# Side-chain replacements in a minibinder against a SUKH superfamily protein

The target was a SUKH superfamily protein from Flavobacterium lacus.

Target sequence: MRSFVLLRRLCGAGGIPLSEIEQLEQVWNNGNPFPIALRELLFLAGNSCYVLDYGWFDGCGQQMQVDARQWMTEEGMERTITRPFYIIEVRLLESFLMVYLDEGDNPYVRNVFLPHEDESSLGDLGWLYSTDRTLKNFIDSGIDDVKKGHNPF

Starting binder sequence: MPYTVKELLEIAKKNPEVAEELLKDLKRELIRFERMAKYSSMSEKAVEYYKSEYKEYIKEVEKIMQ

Modelled complex:
Amino acid sequence: MRSFVLLRRLCGAGGIPLSEIEQLEQVWNNGNPFPIALRELLFLAGNSCYVLDYGWFDGCGQQMQVDARQWMTEEGMERTITRPFYIIEVRLLESFLMVYLDEGDNPYVRNVFLPHEDESSLGDLGWLYSTDRTLKNFIDSGIDDVKKGHNPF
Amino acid sequence: MPYTVKELLEIAKKNPEVAEELLKDLKRELIRFERMAKYSSMSEKAVEYYKSEYKEYIKEVEKIMQ
Repeated sequence: MRSFVLLRRLCGAGGIPLSEIEQLEQVWNNGNPFPIALRELLFLAGNSCYVLDYGWFDGCGQQMQVDARQWMTEEGMERTITRPFYIIEVRLLESFLMVYLDEGDNPYVRNVFLPHEDESSLGDLGWLYSTDRTLKNFIDSGIDDVKKGHNPF
Repeated sequence: MPYTVKELLEIAKKNPEVAEELLKDLKRELIRFERMAKYSSMSEKAVEYYKSEYKEYIKEVEKIMQ
């Protein structure tokens, strides 16, 4: 709670309205509510955020989901995610941060990599990794960095 | 549609402002990647692979900007 209040101050008017979040839940979670930590993130900072860099997207709403998932299909055909998930950031090196929607209220943040040209030369290189931080802890760490004057991006 | 790093490099060759922003982005992403990797399920081999890719792309952008 306290961290999300500070996130709102840092991001200004960067949240997604509740009615839009409910539409995202319909499309990406079969009408089931998102994890509470994800709902709070979207409501406070889904359109702009100081601790997640939405870069080339207008937030982490529907546009990011559709475009990034299409990119995954076109570039990462053998890398299929079968559990319901939500992308919170698209990063350089053709990678994503995402959360599973079936892990309870505060899911772990995971990093997914699309295939790279020469990665097969490295043998059995994985492509989906846990950051071992829950969404709340991941965001709180970024806020702490901003409080110290560091760039959290 | 997101751009790949290679596509951004091609744009950067023609556009100095894009090269400057891409360099800043790659350096930040490397730092953030290193922080995240400390507490991740990634093997040391995977960490070194992605770290080296960031570093090689940084060198490429620096070359474009010379």

All structures and effects on binding were computed, not measured.

## Trial 1: Arg35Tyr

The starting design served as the reference, the best binder so far. Its Arg35, in helix 2, formed a salt bridge with target Asp145. Replacement by tyrosine was predicted to be harmless but no help, and the reference stood. Tyr35 only grazed Asp145, suggesting that the charge pair was dispensable.

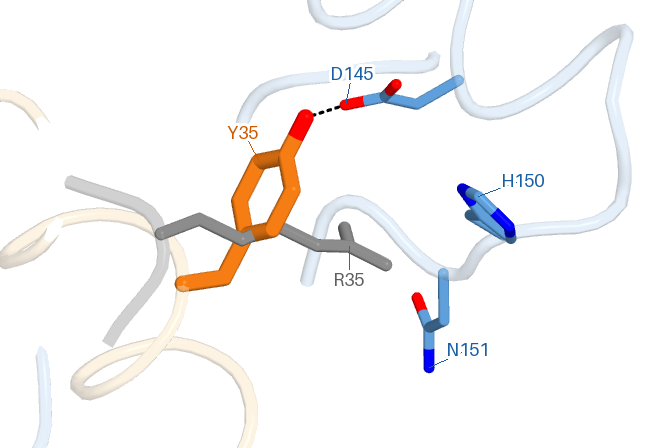
Arg35Tyr near target Asp145, His150 and Asn151, with the old side chain gray, the new one orange and target residues blue. Only one of the repeated predictions is pictured each time, with dashes for its possible hydrogen bonds; the description keeps to bonds found in a majority of the models.

## Trial 2: Lys45Glu

Lys45, in binder helix 3, lay against target Leu122 and hydrogen-bonded to its backbone. With glutamate there, the predicted effect was neutral and the reference was kept. Glu45 rested on target Leu125 instead, perhaps offsetting the lost contacts, which included a salt bridge from binder Glu29 to target Arg91.

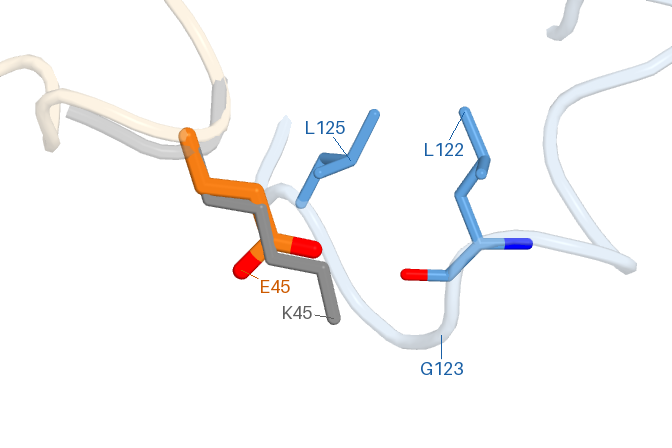
Lys45Glu beside target Leu122, Gly123 and Leu125.

## Trial 3: Tyr49Asp

Tyr49, also in binder helix 3, contacted target His116, Glu119, Leu122 and Leu125. The aspartate variant was predicted to bind far worse and was discarded. It had no reliable pose. A short, charged side chain probably could not cover the leucines and may have repelled Glu119.

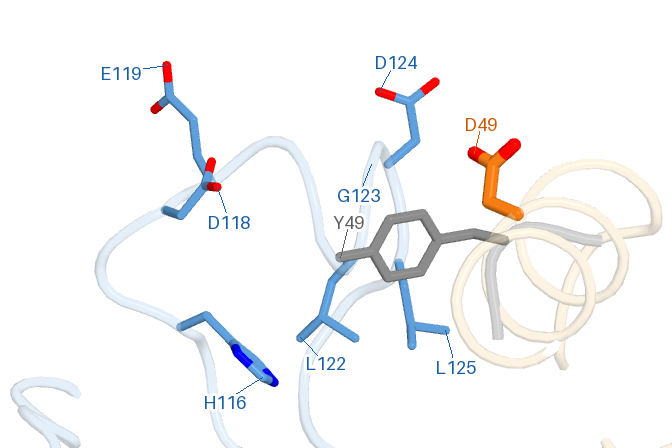
Tyr49Asp among target His116, Glu119, Leu122 and Leu125.

## Trial 4: Thr4Ile

In the binder's N-terminal loop, Thr4 touched target Trp71 and Glu94. Isoleucine was predicted to diminish binding and was not retained. The variant could not be placed with confidence, leaving the cause uncertain. Threonine's hydroxyl may have capped the start of helix 1, which isoleucine cannot do.

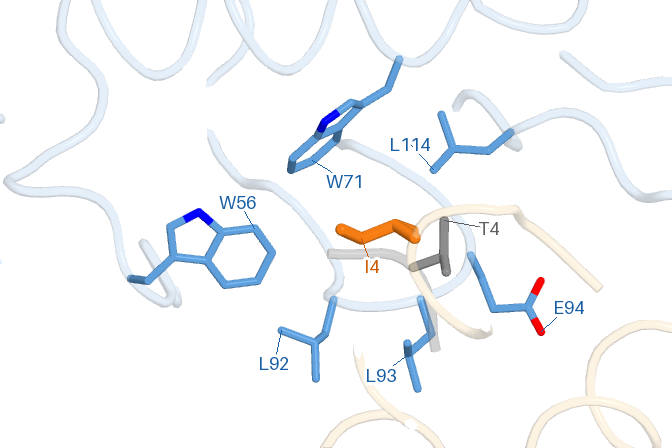
Thr4Ile near target Trp56, Trp71 and Glu94.

## Trial 5: Asp25Phe

Asp25, in binder helix 2, made only glancing contact with target Leu92. The predicted effect of phenylalanine was strongly negative, so the reference remained. No dependable pose emerged. The faint original contact did not explain the loss, although the ring may have been too bulky.

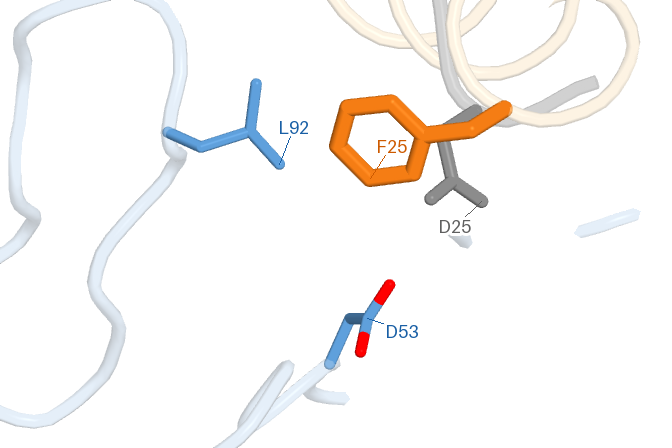
Asp25Phe beside target Asp53 and Leu92.

## Trial 6: Pro2Met

Pro2, in the binder's N-terminal loop, rested on target Phe57 and Trp71. When it became methionine, the modelled interface improved, and this variant became the reference.

Met2 kept those partners and also reached target Asp67, Ala68 and Val90. Its long, flexible side chain probably filled this largely nonpolar site more completely. Elsewhere, binder Leu22 met target Leu92, while binder Tyr50 and Glu53 lost contact with target His116.

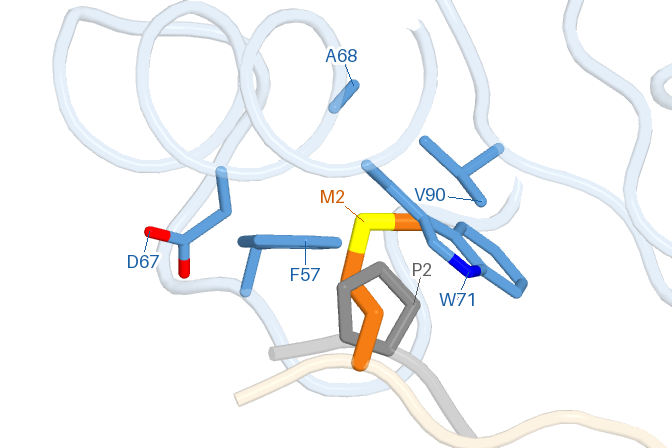
Pro2Met among target Phe57, Asp67, Ala68, Trp71 and Val90.

## Trial 7: Tyr54Arg

Tyr54, in binder helix 3, leaned on target Leu93. Arginine was predicted to leave binding about the same and was not adopted. Arg54 still touched Leu93, so its hydrocarbon stem may have substituted for the ring. Polar contacts elsewhere were both gained and lost.

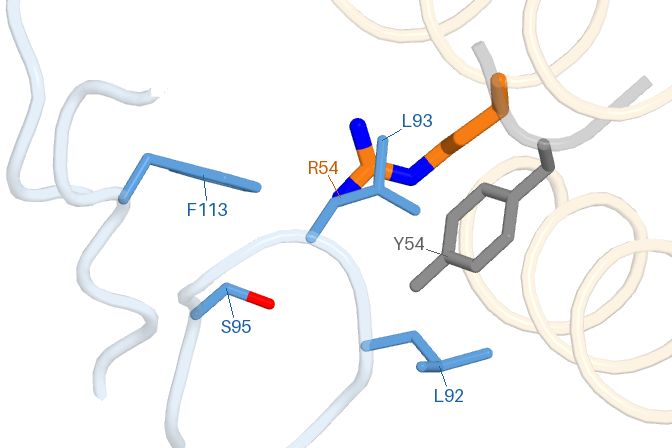
Tyr54Arg near target Leu92, Leu93 and Phe113.

## Trial 8: Tyr3His, Val18Met and Glu53Ile

Binder Tyr3, in the N-terminal loop, brushed target Trp71, and Val18, in helix 2, had no steady partner. Glu53, in helix 3, touched target Leu93 and lay near the like-charged Asp118. Together, the replacements were predicted to be harmless, leaving the reference unchanged.

His3 made only faint contacts, Met18 had no steady ones, and Ile53 lay against target Leu93 and His116. Any benefit from removing the repulsion may have been offset as binder Leu22 left target Leu92.

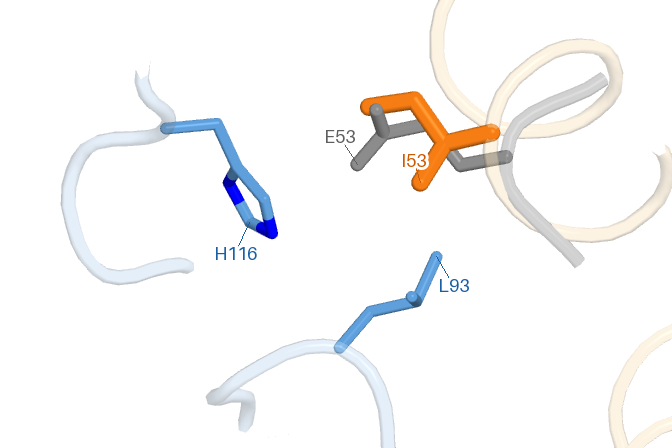
Glu53Ile beside target Leu93 and His116.

## Trial 9: Arg28Tyr, Arg32Pro and Ser40Leu

In binder helix 2, Arg28 formed a salt bridge with target Asp53. Arg32 paired with target Glu89, hydrogen-bonded to the Val51 backbone and touched Arg91 and Phe153. Binder Ser40, in the following loop, contacted target Thr131. The combination was predicted to be very harmful and was dropped.

Its pose was uncertain. Both salt-bridging side chains were gone and proline could have distorted the helix, but the trial did not separate the replacements.

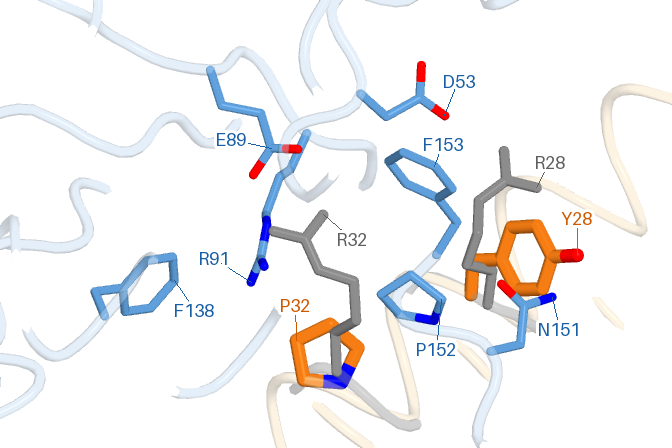
Arg32Pro and Arg28Tyr, overlaid on the earlier design's pose, near target Asp53, Glu89, Arg91 and Phe153.

## Trial 10: Glu21Leu

Glu21, in binder helix 2, had no lasting contact with the target. The predicted effect of leucine was negligible, and the reference stayed. Leu21 found no steady partner either, as would be expected outside the interface.

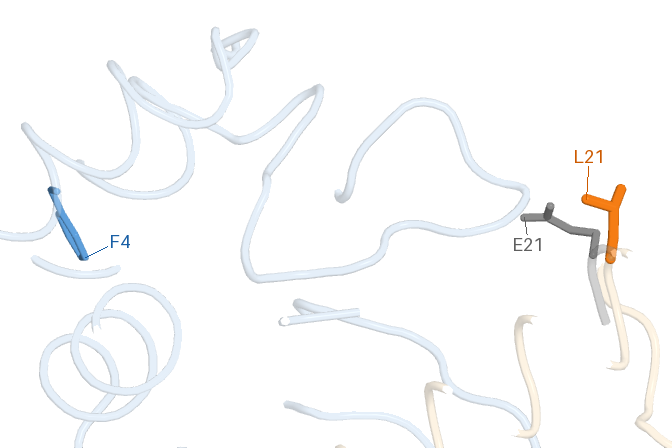
Glu21Leu with target Phe4.

## Trial 11: Arg32Lys

Binder Arg32, in helix 2, bonded to target Glu89 and the Val51 backbone and lay against Phe153 and the like-charged Arg91. Lysine was predicted to boost binding and entered the reference.

Lys32 kept the salt bridge and the contacts with Arg91 and Phe153, but exchanged the Val51 hydrogen bond for one to the backbone of target Pro152. Binder Arg28 also gained a hydrogen bond to the Phe153 backbone. The smaller charged group may have fitted better beside the target's C-terminus.

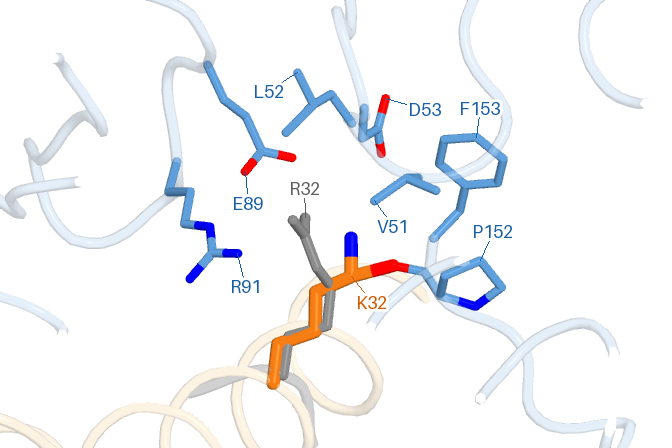
Arg32Lys among target Val51, Glu89, Arg91, Pro152 and Phe153.

## Trial 12: Glu29Asp, Phe33His and Ser41Asp

In binder helix 2, Glu29 touched target Arg91 and Leu92 and hydrogen-bonded to the Leu92 backbone, while Phe33 skimmed target Phe113. Binder Ser41, in the following loop, hydrogen-bonded to the backbone of target Ser130. The variant was predicted to bind better, and all three replacements were carried forward.

Asp29 kept only the hydrogen bond, and His33 had no steady contact. Asp41 preserved the Ser130 bonds and settled against target Tyr129 and Ser130. Nearby, binder Tyr39 gained a backbone hydrogen bond with target Asp132 and contact with Arg133, although binder Lys32 lost target Pro152. Closer pairing along this target edge may have explained the gain, but no single replacement could be credited.

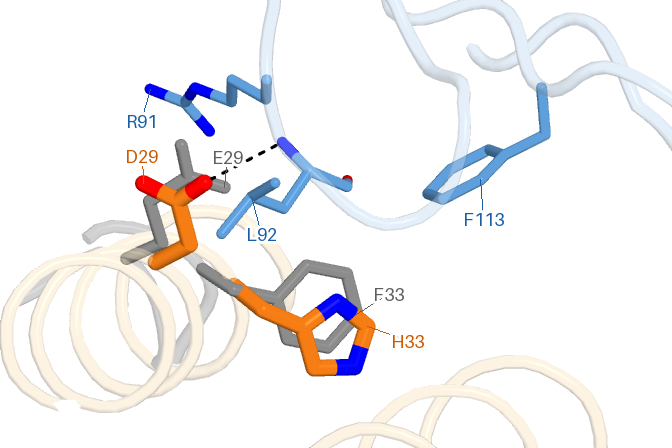
Glu29Asp and Phe33His near target Arg91, Leu92 and Phe113.

## Trial 13: Met1Gly

The backbone of the binder's N-terminal Met1 hydrogen-bonded to target Asp67. With glycine, the modelled interface neither improved nor deteriorated appreciably, and the reference was retained. Gly1 only brushed target Trp56 and Asp67, suggesting that the bond contributed little.

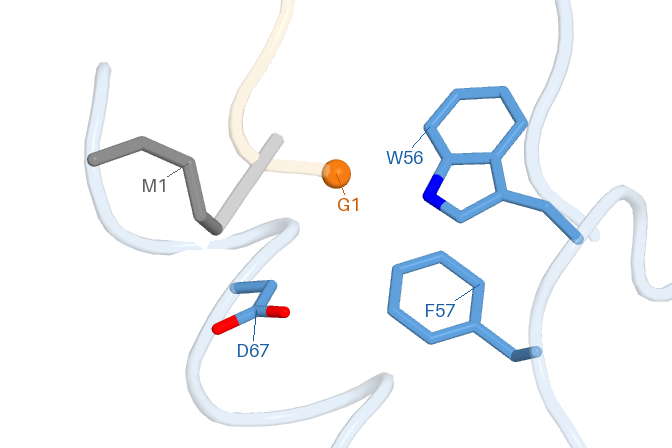
Met1Gly near target Trp56, Phe57 and Asp67, with the old binder overlaid on the new pose.

## Trial 14: Met1Asp, Met42Asp and Ala46Val

Binder Met1 bonded through its backbone to target Asp67. Met42, in the loop before helix 3, lay on target Phe113 and Tyr129, and Ala46, within that helix, touched target Leu125. The replacements were predicted to diminish binding sharply and were rejected.

No trustworthy pose was obtained. Placing Asp42 against aromatic rings was a plausible cause, but repulsion between Asp1 and target Asp67, or crowding by Val46, could also have contributed.

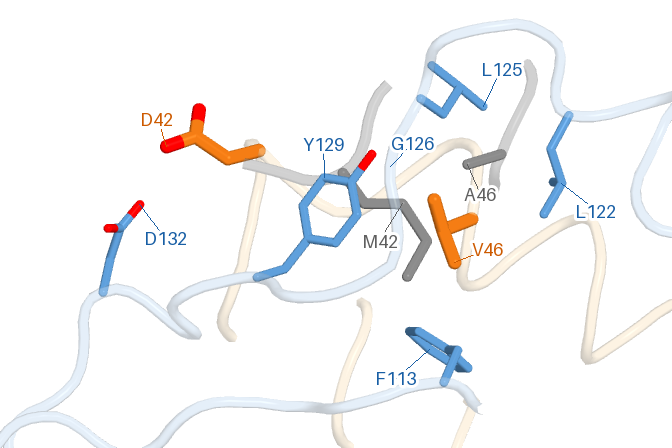
Ala46Val and Met42Asp near target Phe113, Leu125 and Tyr129.

## Trial 15: Ser43Pro

Ser43, in the binder loop before helix 3, scarcely reached target Leu125. Proline was predicted to be harmless, though it did not displace the reference. Pro43 rested on target Tyr129 while binder Lys45 stopped packing against target Leu122, possibly an even exchange.

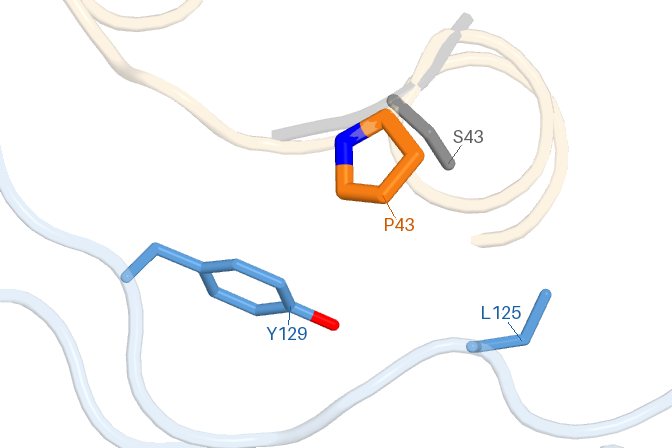
Ser43Pro beside target Leu125 and Tyr129.

## Trial 16: Ser40Leu

In the same binder loop, Ser40 lightly touched target Ser130 and Thr131. With leucine as the sole replacement, the modelled interface deteriorated greatly, and the reference stood.

Leu40 contacted target Asn111, Tyr129, Ser130 and Thr131, but binder Met1 lost its bond to target Asp67, and Met2 left target Ala68 and Val90. The larger side chain may have wedged the binder out of position. It could also have contributed to the loss in trial 9.

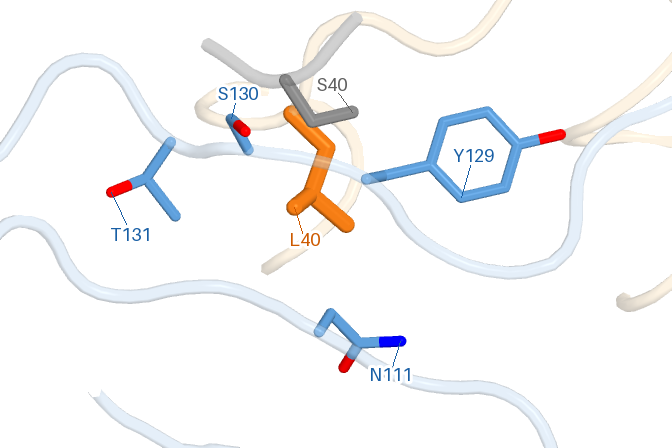
Ser40Leu among target Asn111, Tyr129, Ser130 and Thr131.

## The final design and the target's preferences

The best design came from trial 12 and carried Pro2Met, Glu29Asp, Arg32Lys, Phe33His and Ser41Asp. It was predicted to bind far better than the start, with a confidently modelled interface.

Final binder sequence: MMYTVKELLEIAKKNPEVAEELLKDLKRDLIKHERMAKYSDMSEKAVEYYKSEYKEYIKEVEKIMQ

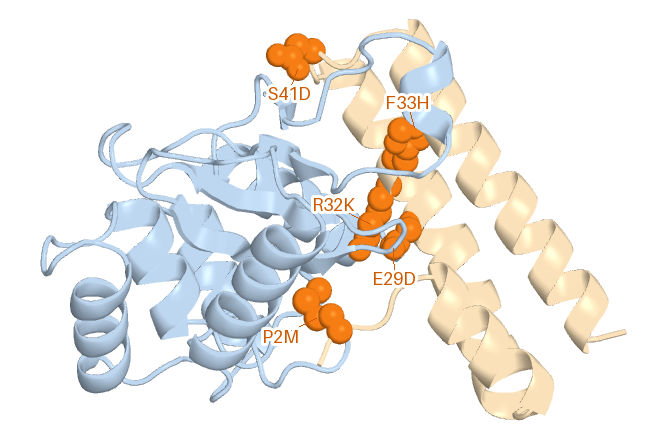
The final complex, with the target pale blue, the binder pale orange and side chains differing from the start as orange spheres.

The predictions favored covering the target's nonpolar patches with well-fitted side chains: methionine at binder position 2 against target Phe57, Trp71 and Val90, and tyrosine at 49 over target Leu122 and Leu125. Binder Met42 probably served similarly on target Phe113 and Tyr129, though it was never replaced alone. Binder Val5, Leu26, Met36, Tyr50 and Tyr57 supplied further packing but went untested.

Among polar contacts, the predictions favored lysine at binder position 32 opposite target Glu89. Asp29, His33 and Asp41 were favored as a set, with the backbones of binder residues 39 and 41 bonded to target Asp132 and Ser130. Binder positions 1, 21, 35, 43, 45 and 54 tolerated the replacements tried.

The predictions argued against aspartate at binder position 49 and against larger hydrophobic residues in place of Thr4, Asp25 or Ser40. They favored keeping these last three small and polar, even where a bulkier side chain could touch more of the target.